# Single-residue swaps in an antibody Fv against a helix-turn-helix protein

The starting design was an antibody Fv modelled against a mostly helical surface of a helix-turn-helix domain-containing protein from Pseudomonadota.

Target sequence: MSNYQDRLQAEIERVGVTHLSRKLGIARNTLYNWSEKANVPLDKLMAMGEHGLDVTYVITGNHTLPAQYSEQDIAIADSIKKLDPIIRNFIMKGLEL

Starting design: VH: QVQLQESGPGLVKPSETLSLTCTVSGFDMTVYSLHWVRQAPGKGLEWLGVIIFWGETSYNTPFTSRLTISVDTSKNQFSLKLSSVTAADTAVYYCARGLFMALDHWGQGTLVTVSS VL: EIVLTQSPDFQSVTPKEKVTITCRASQSVLDDLHWYQQKPDQSPKLLIKHASRLASGIPSRFSGSGSGTDFTLTINSLEAEDAATYYCQQGYQELSTFGQGTKLEIK

Co-folded model of the target and the binder:
């Protein structure tokens, strides 16, 4: 239903623009621009994940839930394993694993 | 094609509950905030409340005891219930979509009159 | 509660002139201040979001400025279609209030 941009916007809003601005040392307007254009640099997305943003939800559309994994969940996990180890570790933190 | 449409009875008796529904289309209602705003005849805008993040709500202080905002994602609807209404609750009621609390799309509004 | 006070309440203006409307918050709202236009019998329309960001489809003659407690909406060459009531709105910390409104009329 939602796309990457929608989920990125929702998570930045939930975590708080002021909170992320302070923790990342960036202007609030930069966060609004990233939300509108869905062009957040990868290292900044990872940094937001360390400050409360659910990167797994943003990337996959699925929140971190203690539930049985579907075939889609397994396919997503396999795709994540092919990513750079820094990115993979960041996603694993979003899953609280 | 973002659209919001208010619906509900236009007349409500004093002491009863005002109940309105907003039907939305053209966006995923689970990733935007959903607001109710009203405007008494000849008066300014009054923010009532918001529902966000799978049902988390925030209400304007005077309404915390009387207002309930809820969502039904299976019907693409969110709703307002305002209990114990009086003539002071007569207004045009708007639903609106928000992003970072800026209300970028509004319904057409529906007049609700509270009268005996 | 954060109170927004607009000034003026009413202004009669000549086409092509620059119009300035102010909004003062009772405490800082950072840049979480938005502006709306409402014409008679119509829904409000978002003009400016986050103090200074022009909303989609809004003419460039509209601009906003300010942060903290003092905010300004500017119309840089008033057109007849700009006759309306203008509201500021704050959205700080998941609560919101509107200013009392500023009515603009054309002379």
């Amino acid at each position: 239903m939602s796309n990457y941009q929608d989920r990125l916007q929702a998570e930045i809003e939930r975590v708080g623009v002021t909170h992320l601005s302070r923790k990342l040392g960036i202007a609030r307007n930069t966060l609004y621009n990233w939300s509108e254009k869905a062009n957040v640099p990868l290292d900044k997305l990872m940094a937001m994940g360390e400050h409360g943003l659910d990167v797994t939800y943003v990337i996959t559309g699925n929140h971190t839930l203690p539930a049985q994994y579907s075939e889609q969940d397994i396919a997503i996990a396999d795709s994540i394993k092919k990513l750079d180890p820094i990115i993979r570790n960041f996603i694993m933190k979003g899953l609280e694993l | 094609q973002v659209q919001l449409q208010e619906s509900g009875p236009g007349l409500v008796k004093p002491s009863e509950t005002l109940s309105l529904t907003c039907t939305v289309s053209g966006f995923d209602m689970t990733v935007y905030s959903l607001h109710w705003v009203r405007q008494a005849p000849g008066k300014g805008l009054e923010w009532l409340g918001v529902i966000i993040f799978w049902g988390e709500t925030s209400y304007n202080t005077p309404f915390t005891s009387r207002l309930t905002i809820s969502v039904d994602t299976s019907k693409n609807q969110f709703s307002l219930k305002l209990s114990s209404v009086t003539a002071a609750d007569t207004a045009v009621y708007y639903c609106a979509r928000g992003l970072f609390m800026a209300l970028d799309h509004w319904g057409q509004g529906t007049l609700v009159t509270v009268s005996s | 509660e954060i109170v927004l006070t607009q000034s003026p309440d009413f202004q009669s203006v000549t086409p092509k002139e620059k119009v300035t409307i102010t909004c003062r918050a009772s405490q800082s709202v950072l840049d979480d201040l938005h502006w709306y236009q409402q014409k008679p019998d119509q829904s409000p329309k978002l003009l400016i979001k986050h103090a200074s960001r022009l909303a989609s489809g809004i003419p460039s003659r509209f601009s906003g400025s300010g942060s903290g407690t003092d905010f300004t909406l500017t119309i840089n060459s008033l057109e007849a279609e700009d006759a309306a009531t203008y509201y500021c709105q704050q959205g700080y910390q998941e609560l919101s209030t509107f200013g009392q409104g500023t009515k603009l009329e054309i002379k």

Residues are numbered sequentially along each chain, and antibody residues are labelled heavy or light. Heavy Phe100, in CDR-H3, lay among target Ile12, Glu13, Val17, Tyr32 and Ser35, while the other heavy loops covered the target's N-terminal stretch. The light chain formed salt bridges with target Arg28 and Glu36.

All structures and binding effects described here were predicted by computation rather than measured. Each trial made one swap in the template, the best design up to that point.

## 1. Heavy serine 58 to asparagine

Heavy Ser58, in CDR-H2, had no persistent contact with the target. All told, the asparagine variant was predicted to bind far more strongly, and it became the template. Asparagine formed no lasting contact either, so the contacts do not explain the gain.

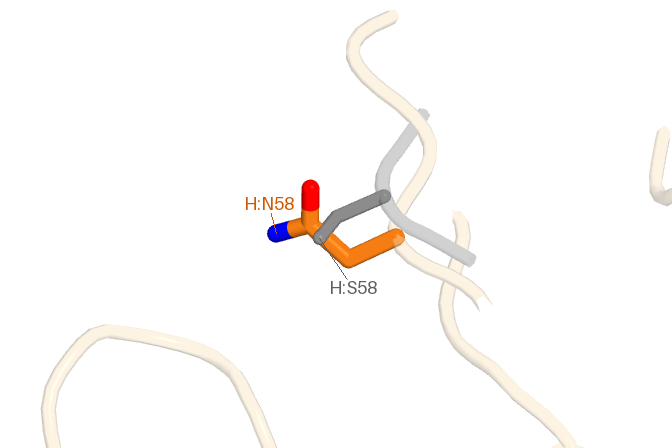
Heavy serine 58 (gray) to asparagine (orange), with no target residue (blue in other close-ups) near enough to draw. Here and below, any dashes link polar atoms that lie close in one sampled model; only those that persist from model to model count as bonds in the text.

## 2. Heavy phenylalanine 100 to arginine

Besides its broad packing, heavy Phe100 made a backbone hydrogen bond to target Glu13. Against the template, the variant fell far short in predicted binding. It could not be placed reliably, but a flexible, charged side chain probably suited this partly hydrophobic site poorly.

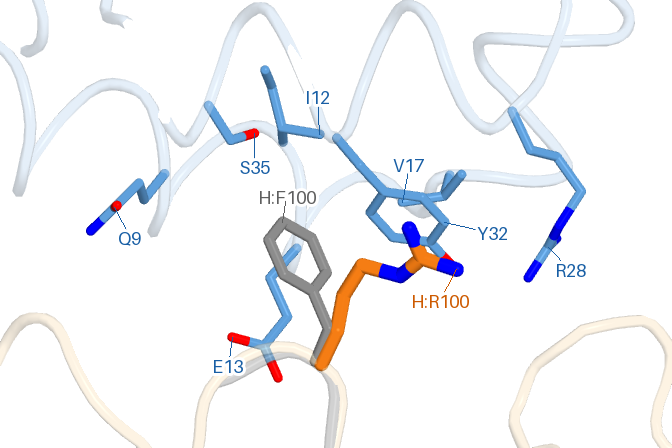
Heavy phenylalanine 100 to arginine, overlaid on the earlier pose, with target Ile12, Glu13, Val17 and Tyr32.

## 3. Heavy tyrosine 32 to arginine

Heavy Tyr32, in CDR-H1, hydrogen-bonded to target Asp6. The swap greatly tightened the modelled grip and was carried forward. Arginine formed a salt bridge with target Asp6 and a hydrogen bond to Gln9, which likely outweighed heavy Phe53 losing contact with target Ala10.

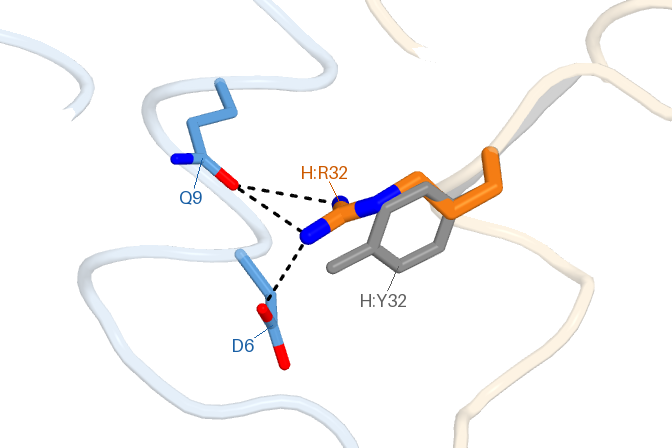
Heavy tyrosine 32 to arginine beside target Asp6 and Gln9, with the old binder overlaid on the new pose.

## 4. Heavy valine 31 to tyrosine

Heavy Val31 rested against target Ser2, Asp6 and Ala10. Overall, the tyrosine variant was predicted to bind far more weakly. Tyrosine kept only the Asp6 contact, and heavy Asp28 lost its hold on target Met1 and Ser2. The ring was probably too bulky for the loop to sit closely.

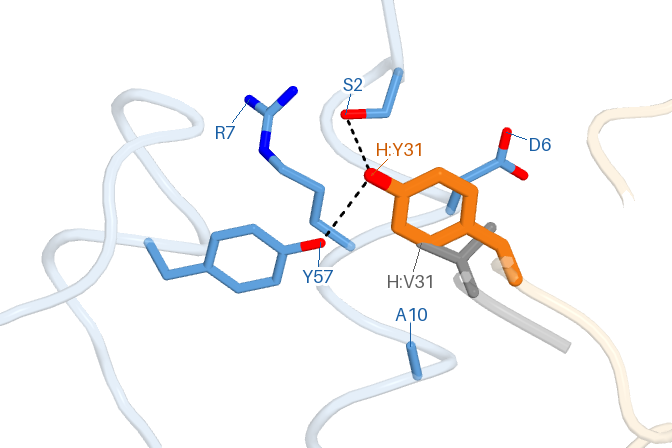
Heavy valine 31 to tyrosine, with target Ser2, Asp6, Arg7, Ala10 and Tyr57.

## 5. Light aspartate 32 to proline

Light Asp32, in CDR-L1, formed a salt bridge with target Arg28 and a hydrogen bond to target Tyr32. This variant underperformed the template in the predictions. Proline made no stable contact, presumably because its side chain offers neither charge nor hydrogen bonding.

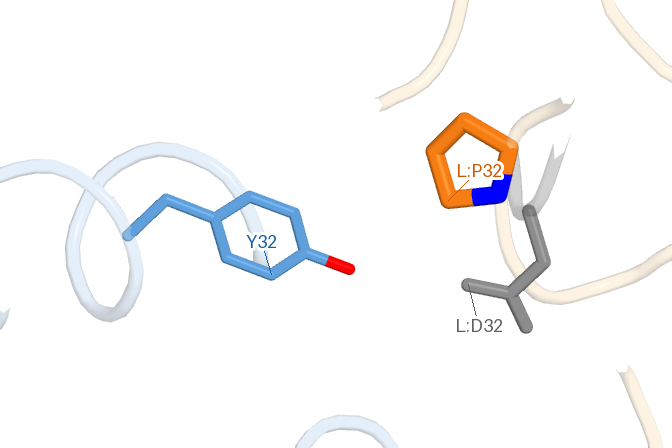
Light aspartate 32 to proline beside target Tyr32, with the old binder overlaid on the new pose.

## 6. Heavy isoleucine 52 to arginine

Heavy Ile52, in CDR-H2, had no consistent partner on the target. The swap tightened the predicted grip and entered the template. Arginine formed a salt bridge with target Glu13, while heavy Phe53, Trp54 and Phe100 gained packing against target Ala10, Glu13 and Gln9, respectively. Reaching Glu13 may have helped seat the surrounding loops.

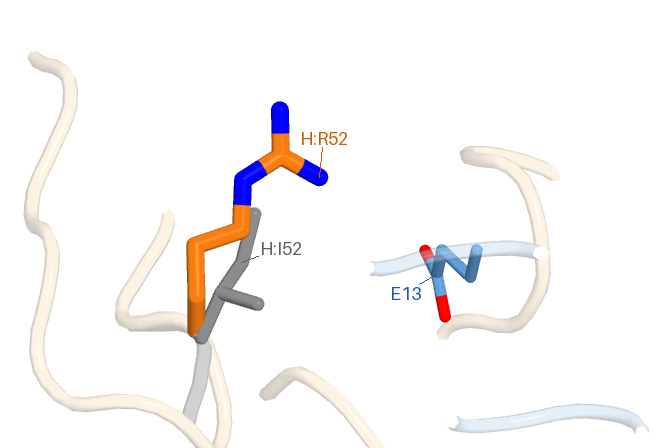
Heavy isoleucine 52 to arginine, with target Glu13.

## 7. Heavy phenylalanine 53 to serine

Heavy Phe53 lay against target Ala10 and Arg14. On balance, the serine variant was predicted to bind about as well, and the template was unchanged. Serine only grazed target Ala10, suggesting that the ring contributed little.

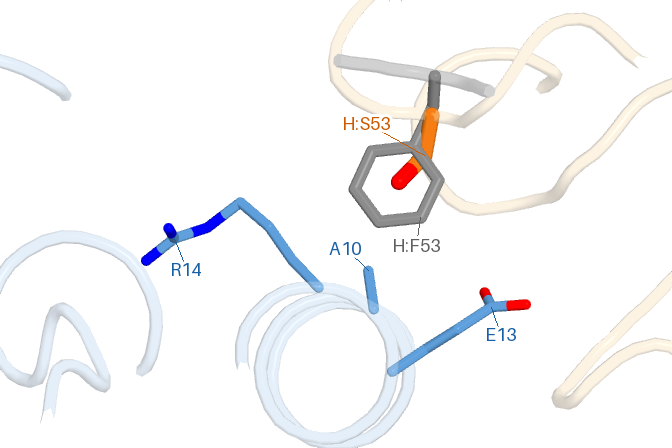
Heavy phenylalanine 53 to serine, with target Ala10, Glu13 and Arg14.

## 8. Heavy glycine 98 to asparagine

Heavy Gly98, in CDR-H3, only brushed target Glu13. The variant roughly matched the template in computed binding and was not adopted. Asparagine hydrogen-bonded to Glu13, but heavy Arg32 lost its bonds to target Asp6 and Gln9, and heavy Phe53 left target Arg14. Gain and losses may have cancelled.

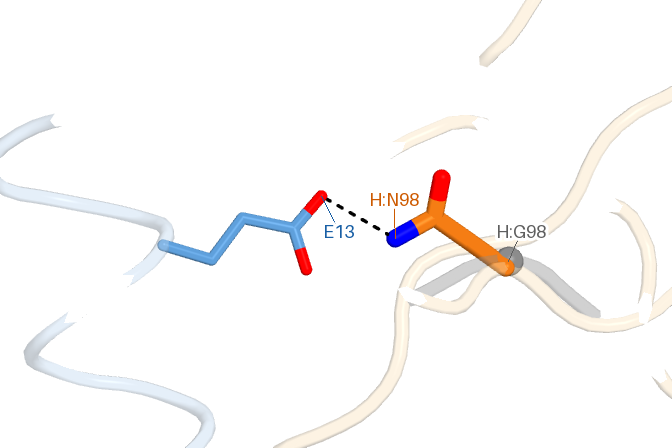
Heavy glycine 98 to asparagine, with target Glu13.

## 9. Heavy arginine 32 to glutamine

Heavy Arg32 engaged target Asp6 and Gln9. The swap greatly loosened the modelled grip. Glutamine held neither partner, which suggests that polarity alone could not replace arginine's charge and reach.

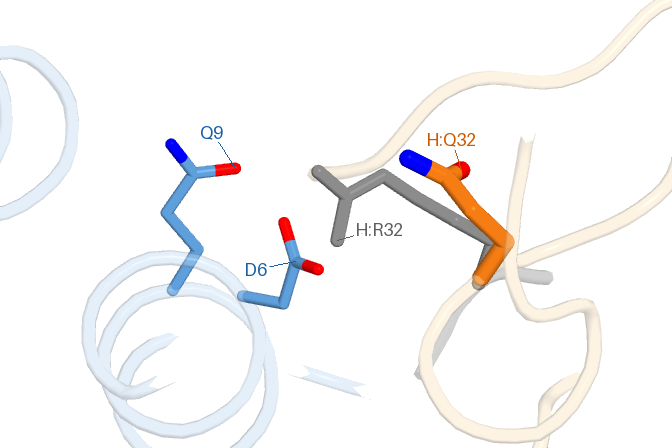
Heavy arginine 32 to glutamine, with target Asp6 and Gln9.

## 10. Heavy phenylalanine 100 to histidine

Heavy Phe100 now touched target Gln9 as well as its original partners. All told, the histidine variant was predicted to bind more weakly. It kept the backbone hydrogen bond and packing against target Ile12, Glu13 and Tyr32, but lost Gln9, Val17 and Ser35. The smaller, more polar ring likely filled the site less well.

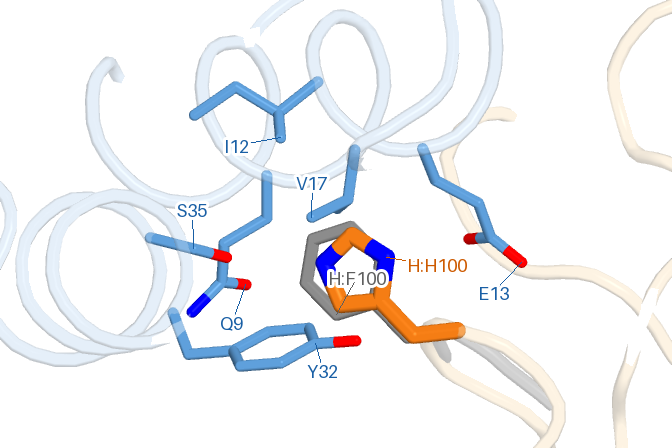
Heavy phenylalanine 100 to histidine, with target Gln9, Ile12, Glu13, Val17, Tyr32 and Ser35.

## 11. Heavy arginine 52 to tryptophan

Heavy Arg52 paired with target Glu13. The variant stood about level with the template in the predictions, so arginine stayed. Tryptophan packed against Glu13, while heavy Trp54 lost that contact. Reaching the glutamate thus seemed to matter more than complementing its charge.

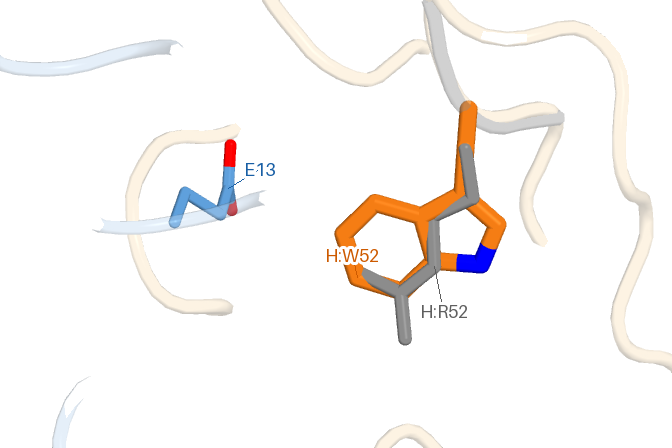
Heavy arginine 52 to tryptophan, with target Glu13.

## 12. Heavy aspartate 28 to threonine

Heavy Asp28 touched target Met1 and Ser2 and hydrogen-bonded to the latter's backbone. The predicted grip stayed much as it was, and the swap was not kept. Threonine only skimmed both residues, and heavy Val31 lost target Ser2, implying that these terminal contacts added little.

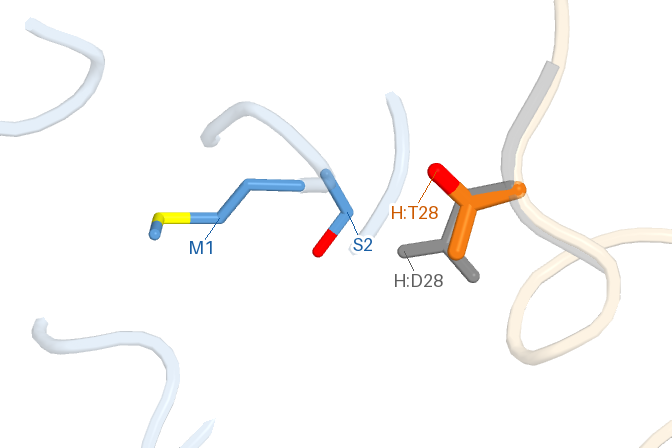
Heavy aspartate 28 to threonine, with target Met1 and Ser2.

## 13. Light leucine 30 to serine

Light Leu30 made glancing contact with target Thr18 and Arg28. Overall, the serine variant was predicted to bind similarly, and leucine remained. Serine just reached Arg28, consistent with a peripheral position.

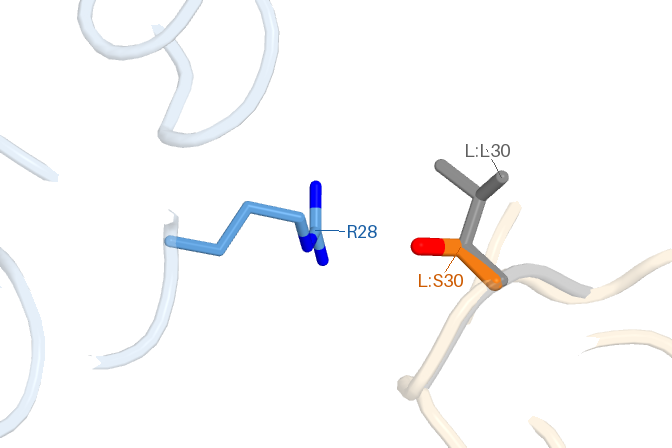
Light leucine 30 to serine beside target Arg28, with the old binder overlaid on the new pose.

## 14. Light aspartate 32 to tryptophan

Light Asp32 still linked target Arg28 and Tyr32. The variant ranked far below the template in predicted binding. Tryptophan lost both polar interactions and leaned on target Val17, while heavy Phe100 lost target Gln9, Val17 and Ser35. The large ring probably crowded that phenylalanine, which would account for a greater cost than with proline.

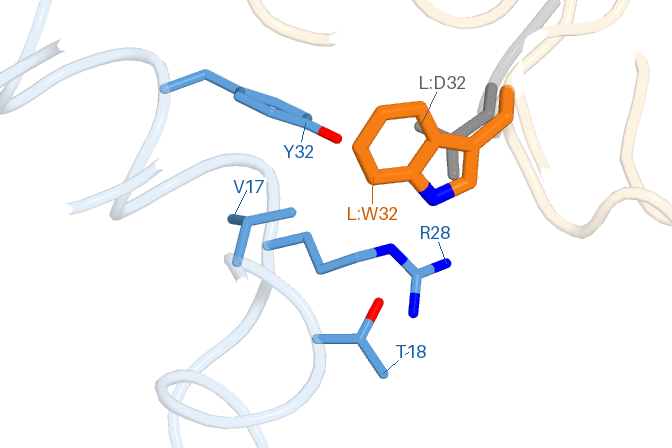
Light aspartate 32 to tryptophan, with target Val17, Thr18, Arg28 and Tyr32.

## 15. Light aspartate 31 to threonine

Light Asp31 also formed a salt bridge with target Arg28. The swap left the modelled grip essentially unchanged and was not adopted. Threonine scarcely met Arg28, but light Asp32 may have been partner enough for that charge.

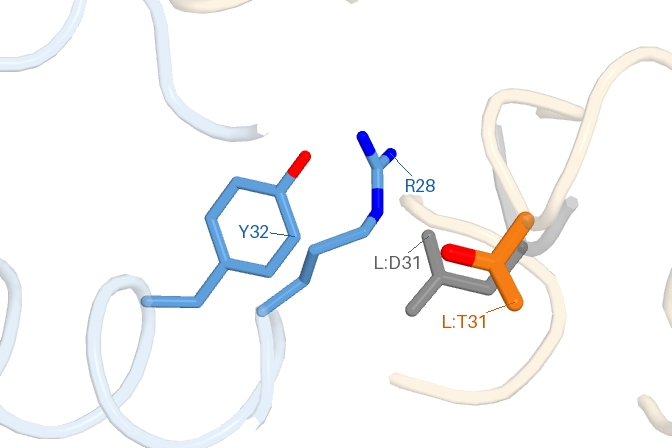
Light aspartate 31 to threonine, with target Arg28 and Tyr32.

## 16. Heavy phenylalanine 53 to threonine

Heavy Phe53 covered target Ala10 and Arg14. All told, the threonine variant was expected to bind about equally, and the template stood. Threonine only brushed target Ala10 and Glu13. As with serine, the ring appeared dispensable.

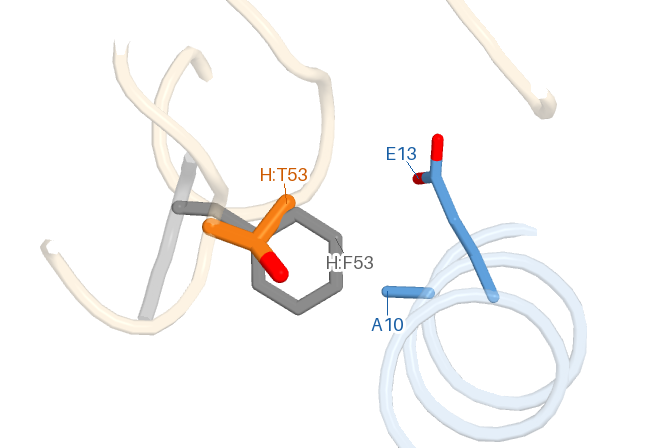
Heavy phenylalanine 53 to threonine beside target Ala10 and Glu13, with the old binder overlaid on the new pose.

## 17. Light histidine 50 to valine

Light His50, in CDR-L2, packed against and hydrogen-bonded to target Tyr32. The variant approximately matched the template in computed binding and was not carried forward. Valine retained only the packing, and heavy Val31 gained contact with target Arg7. The hydrogen bond was apparently not essential.

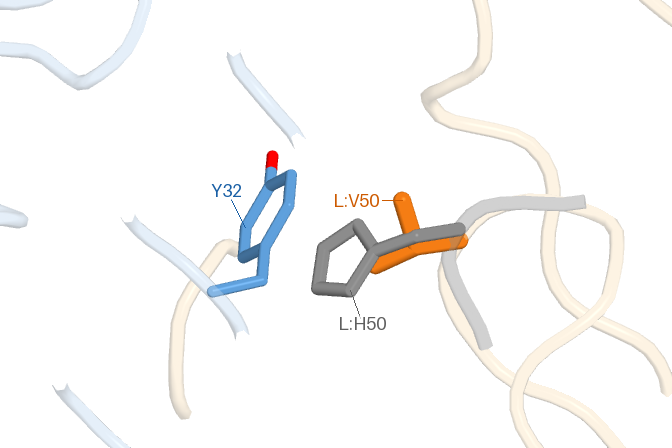
Light histidine 50 to valine, with target Tyr32.

## The final design and what the predictions favored

The best design was the template from trial 6, carrying heavy serine 58 to asparagine, tyrosine 32 to arginine and isoleucine 52 to arginine. It was predicted to bind far better than the start, with a confidently modelled interface.

Final design: VH: QVQLQESGPGLVKPSETLSLTCTVSGFDMTVRSLHWVRQAPGKGLEWLGVIRFWGETNYNTPFTSRLTISVDTSKNQFSLKLSSVTAADTAVYYCARGLFMALDHWGQGTLVTVSS VL: EIVLTQSPDFQSVTPKEKVTITCRASQSVLDDLHWYQQKPDQSPKLLIKHASRLASGIPSRFSGSGSGTDFTLTINSLEAEDAATYYCQQGYQELSTFGQGTKLEIK

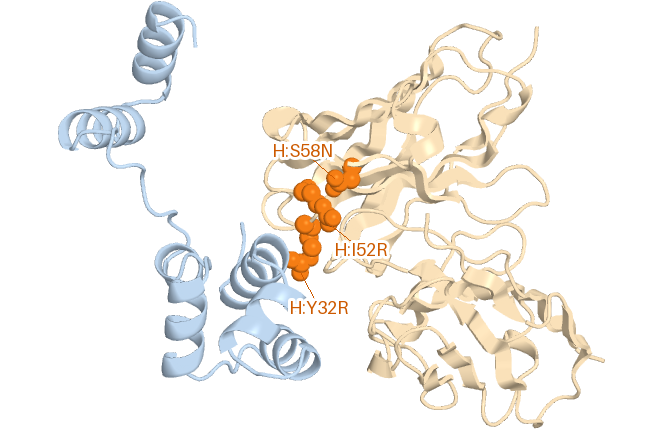
The final complex, with the target pale blue, the binder pale orange and side chains differing from the start as orange spheres.

The predictions favored a hydrophobic aromatic ring at heavy 100, flanked by complementary charges: arginine at heavy 32 for target Asp6 and Gln9, and aspartate at light 32 for target Arg28 and Tyr32. They also favored a compact side chain at heavy 31 and one long enough to reach target Glu13 at heavy 52, whether arginine or tryptophan. Asparagine was preferred at heavy 58 for reasons the contacts did not reveal.

Heavy 28, 53 and 98 and light 30, 31 and 50 tolerated the individual swaps tried. The changes to avoid, according to the predictions, were a charged or more polar residue at heavy 100, a bulky ring at heavy 31, loss of the positive charge at heavy 32, and replacement of the aspartate at light 32, especially by a large aromatic residue.